How does a protein grip a surface that is part grease and part bare backbone? This site, on a UspA domain-containing protein, offered hydrophobic side chains from a loop, a helix and a strand, with polar peptide groups and charged residues among them. Our binder was a nanobody, numbered here sequentially along its chain.

The target: MYHVLLAVDETESRAVAQANAIIDLSEAKADVRVTLLHSFTDNPSGASAPQVTGVRRAKDALEAAKIETDIVEASGNPADTILDVAEDRNVDCICVGGRKRSPAGKALFGSVAQSVILTAKRPVLVAGEGQR

The starting nanobody: QVQLVESGGGLVQAGASLRLSCAASGSALEAVNIIMGWYRQAPGKQRELVAAILWHGAFSNYADSVKGRFTISRDRAKNMVYLQMNSLKPEDTAVYYCNFLARYRGKIVESWGQGTQVTVSS

Every structure and binding outcome you will meet was computed, and none was measured. Each mutant was built on the running best and compared with it; mutations always refer to the binder.

## Mutant 1: N33L

N33L was predicted to impair binding severely. In CDR1, N33 had hydrogen-bonded to the backbone of target I117, R122 and V124. Leucine is similar in size but cannot make those bonds, which may explain why the mutant had no reliable placement on the target.

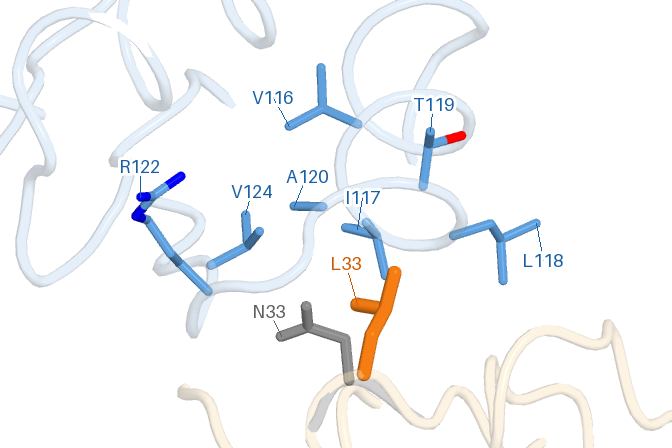
N33L overlaid on the earlier pose near target I117, R122 and V124, with the old side chain gray, the new orange and the target blue. Dashes in these pictures mark polar contacts in a single prediction; the text goes by what most predictions agree on, which may be fewer bonds.

## Mutant 2: K107E

K107E was expected to leave binding about as it was. Neither lysine nor glutamate at this CDR3 position kept steady contact with the target, so reversing the charge presumably had little to act on.

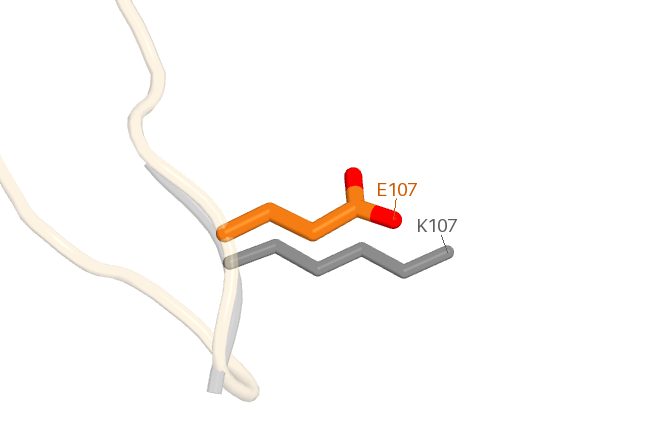
K107E, with no target residue close enough to draw.

## Mutant 3: V32I

Predicted binding after V32I: essentially unchanged. Valine in CDR1 rested against target R122 and P123, and so did isoleucine. The extra carbon apparently fitted but found no new partner.

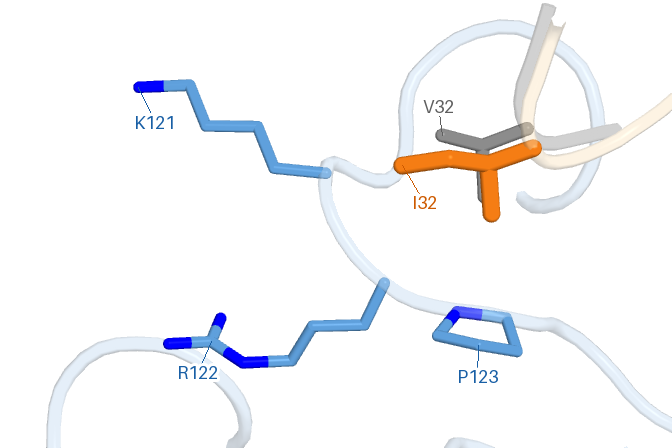
V32I beside target K121, R122 and P123.

## Mutant 4: V32A

We then came to V32A, and the predicted outcome was a steep decline. No trustworthy complex emerged. Set beside isoleucine, this suggested that covering target R122 and P123 took more hydrocarbon than alanine's methyl group could supply.

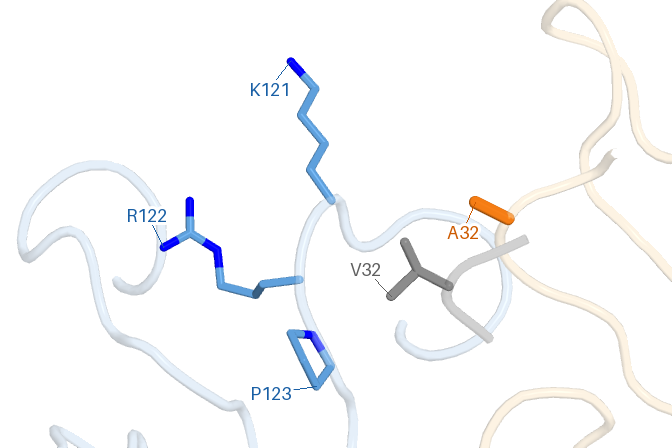
V32A beside target K121, R122 and P123.

## Mutant 5: G57F

G57F was predicted to improve binding. Glycine in CDR2 had made no lasting contact, whereas the phenylalanine ring lay against target P123, V124 and L125. Burying this hydrophobic stretch of strand was the likely benefit, and the mutant became the running best.

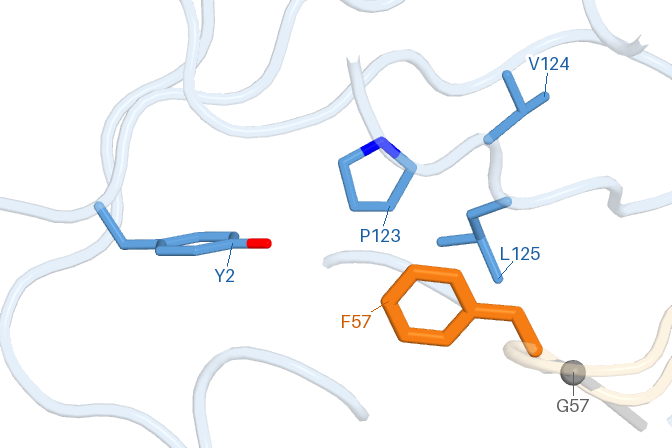
G57F with target Y2, P123, V124 and L125.

## Mutant 6: S60L

S60L was expected to weaken binding sharply. Serine in CDR2 only grazed target Q131, and leucine did the same. Those contacts did not explain so large a loss.

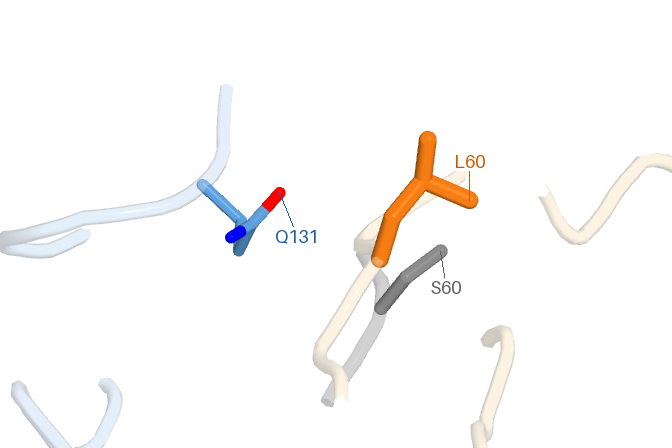
S60L beside target Q131.

## Mutant 7: F57I

Predicted binding after F57I: greatly reduced, with no dependable pose. The ring that had covered target P123, V124 and L125 was gone. But remember that glycine had been workable here, so lost contact seemed only part of the story. Perhaps isoleucine's branch, close to the backbone, suited this loop poorly.

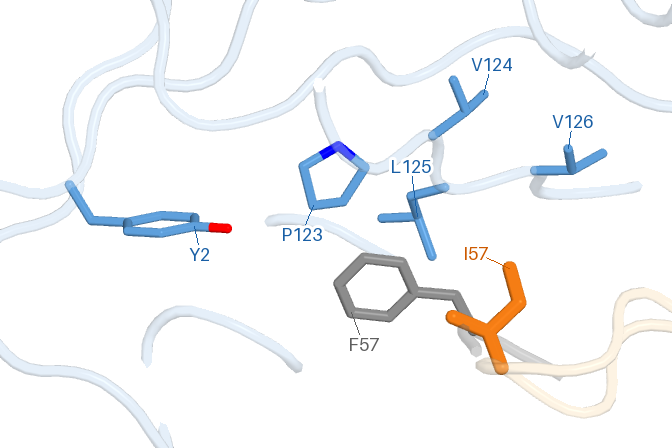
F57I with target Y2 and the stretch from P123 to V126.

## Mutant 8: F59Y

The next mutation was F59Y, and the modelled result was an improvement. This CDR2 ring kept its contacts with target G98, F109, V126, A127 and Q131, while adding contact with G130 and a hydrogen bond to the E129 backbone. Tyrosine plausibly suited the boundary between hydrophobic patch and polar tail. It joined F57 in the running best.

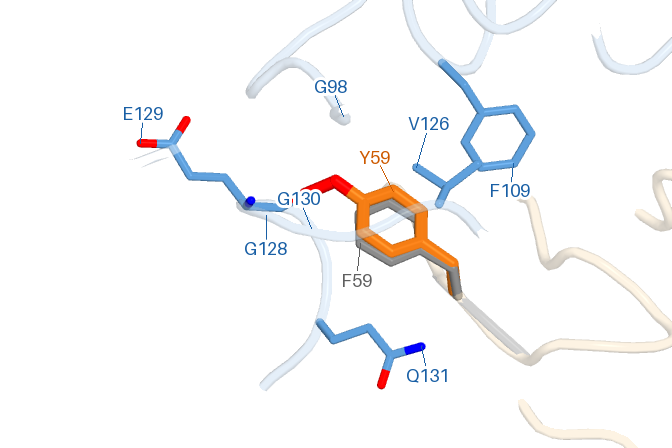
F59Y among target G98, F109, V126 and G128 through Q131.

## Mutant 9: S60H

S60H was predicted to weaken binding a great deal. Serine had brushed target F109, G130 and Q131; histidine leaned more firmly on Q131. Next door, binder N61 gained a hydrogen bond to the target R99 backbone but lost contact with target F109. With leucine also faring badly, bulk at position 60 may have disturbed how this segment sat.

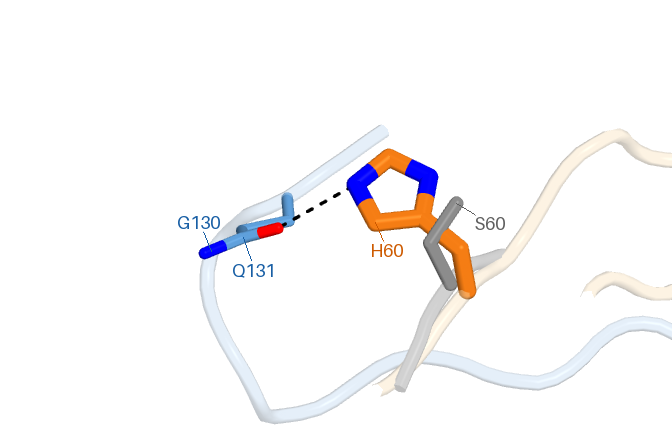
S60H beside target G130 and Q131.

## Mutant 10: E110D

E110D was expected to make little difference to binding. In CDR3, glutamate had no steady partner, while the shorter aspartate formed a salt bridge with target K106. Exposed ion pairs often earn little, because water already serves both charges well. The running best stayed as it was.

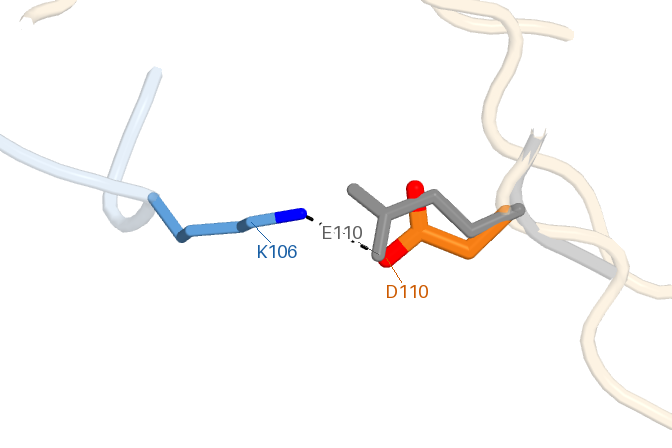
E110D beside target K106.

## Mutant 11: N33H, L54V, L101K

Predicted binding after N33H, L54V and L101K together: much reduced, with no convincing pose. Histidine replaced the asparagine that bonded to the target backbone. Valine shortened a CDR2 leucine touching target F109, I117 and V126, and lysine put a charge where a CDR3 leucine had met target L118. Any of these could have hurt, and we could not separate them.

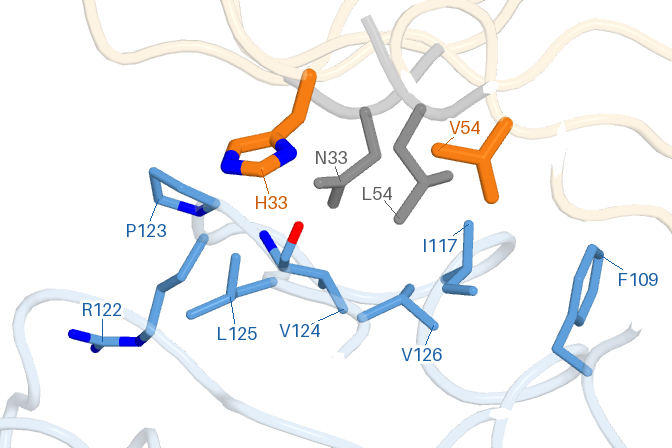
N33H and L54V near target F109, I117 and R122 through V126.

## Mutant 12: N33H, L54M, Y59L

Here N33H came with L54M and Y59L, and the computed outcome was a large decline. The binder found no secure placement. Methionine made position 54 more flexible, and leucine removed the ring and hydroxyl that had spanned target F109, V126 and E129. N33H was a suspect common to both triple mutants, though never tested alone.

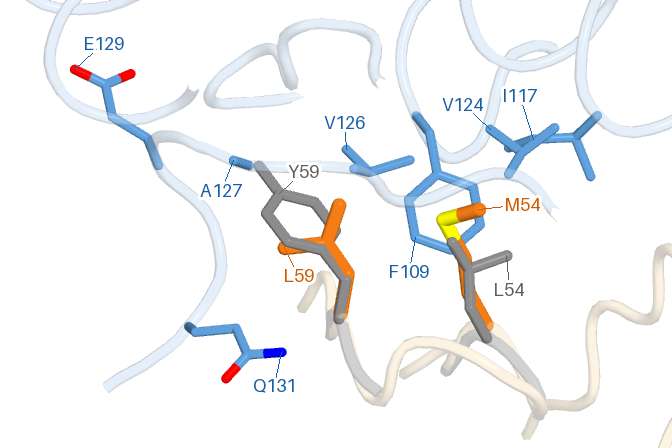
Y59L and L54M overlaid on the earlier pose near target F109, I117, V126 and E129.

## Mutant 13: S60A, N99Y, E110D

S60A, N99Y and E110D together were predicted to improve binding. Where serine had made only glancing contacts, A60 formed a backbone-to-backbone hydrogen bond with target Q131. In CDR3, N99 had lacked a steady partner, but Y99 lay against target K106 and L108, while D110 again paired with K106. The framework joined in: binder Y39 touched target G105 and bonded to its backbone, and binder D64 hydrogen-bonded to target S102.

E110D had been neutral alone, and the other two were never isolated, so the credit belonged to the set. All three entered the running best.

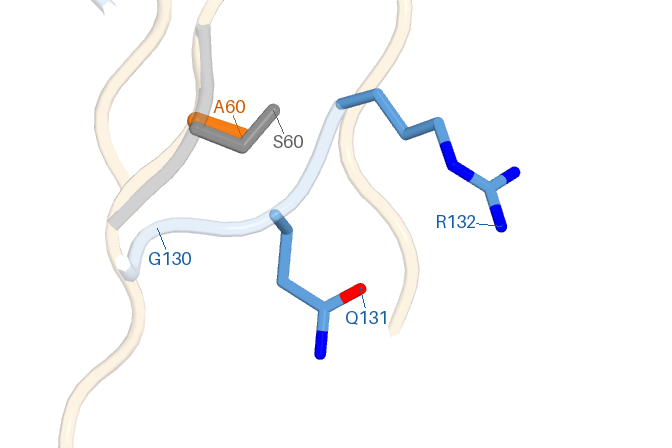
S60A beside target G130, Q131 and R132.

## Mutant 14: N61R

N61R was expected to leave binding much the same. Like asparagine, arginine at this CDR2 position touched target P103 and F109 and bonded to the L108 backbone. It also reached the backbone of target R99 and R101. However, binder I35 lost contact with target L108, and binder Y59 lost its backbone hydrogen bond, by then to target G130. Gains and losses may have cancelled, and N61 stayed.

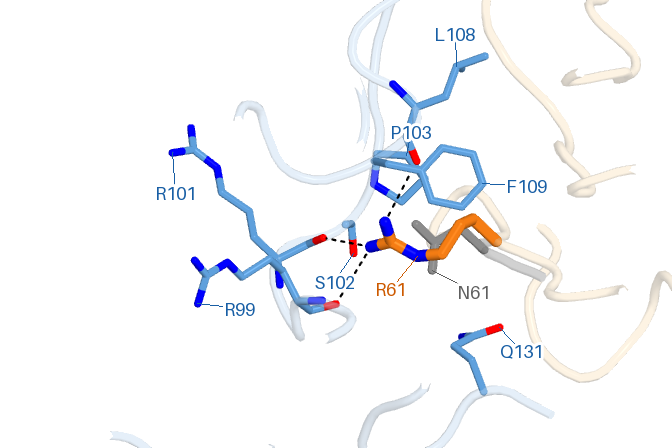
N61R among target R99, R101, P103, L108 and F109.

## Mutant 15: N33M

Modelled binding after N33M: far weaker, with no credible complex. Methionine is flexible, yet like leucine it cannot replace the amide's bonds to the backbone of target I117, R122 and V124. Hydrophobic contact alone seemed insufficient here.

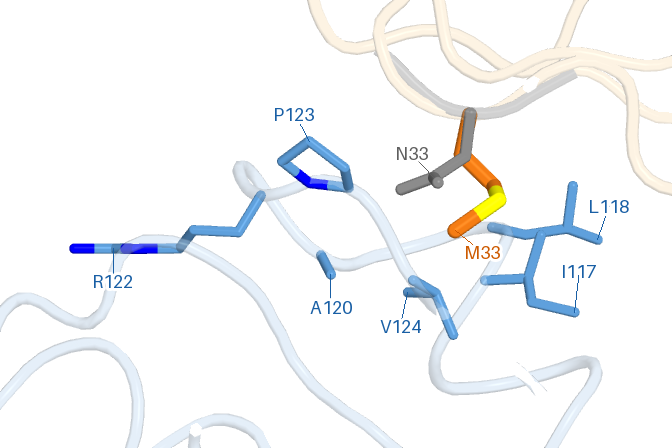
N33M overlaid on the earlier pose near target I117, R122, P123 and V124.

## Mutant 16: V32L, Y59K, D110S

V32L, Y59K and D110S were made together, and the predicted result was a severe decline, without a well-defined pose. Leucine changed the shape presented to target K121, R122 and P123. Lysine replaced the ring over target F109 and V126, and serine gave up the charge that paired with target K106. Losing the ring was a plausible cause, but the mutations were not separated.

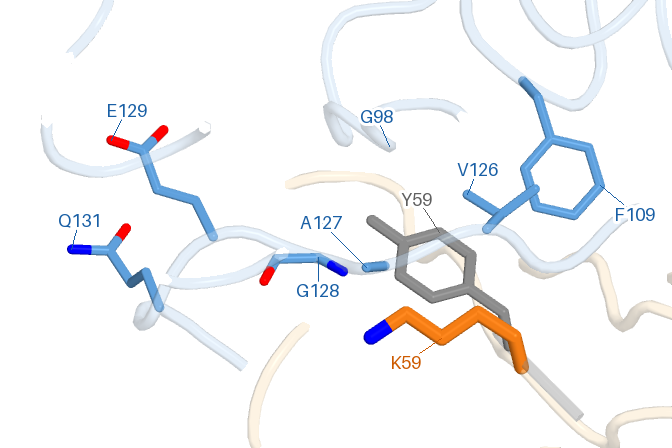
Y59K near target G98, F109, V126 and A127.

## What this target wants

The best design overall was mutant 13, carrying G57F, F59Y, S60A, N99Y and E110D. It had a confidently modelled interface and was predicted to bind far better than the starting nanobody.

Its sequence: QVQLVESGGGLVQAGASLRLSCAASGSALEAVNIIMGWYRQAPGKQRELVAAILWHFAYANYADSVKGRFTISRDRAKNMVYLQMNSLKPEDTAVYYCYFLARYRGKIVDSWGQGTQVTVSS

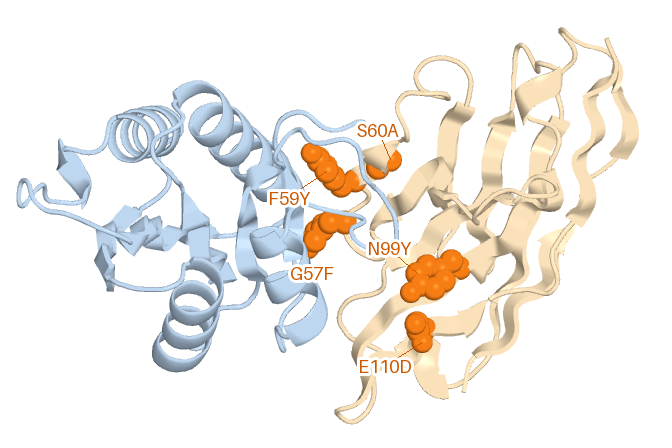
The whole final complex, with the target pale blue, the binder pale orange and side chains that differ from the start as orange spheres.

So what did the predictions favor? First, asparagine at binder position 33, bonding to the target backbone, with valine or isoleucine at 32 against target P123. Second, aromatic rings in CDR2: phenylalanine at 57 over target P123 to L125, and tyrosine at 59, covering target F109 and V126 while bonding to the tail. Around these, binder I35, L49, A52, L54 and L101 covered target L108, F109, I117 and L118, although none was varied alone.

The predictions also favored a small residue at binder position 60, with A60, Y99 and D110 supported as a set. Extra polar contacts from D110 or R61 alone brought no clear gain. The predictions argued against leucine or methionine at 33, alanine at 32, isoleucine at 57, and bulky leucine or histidine at 60.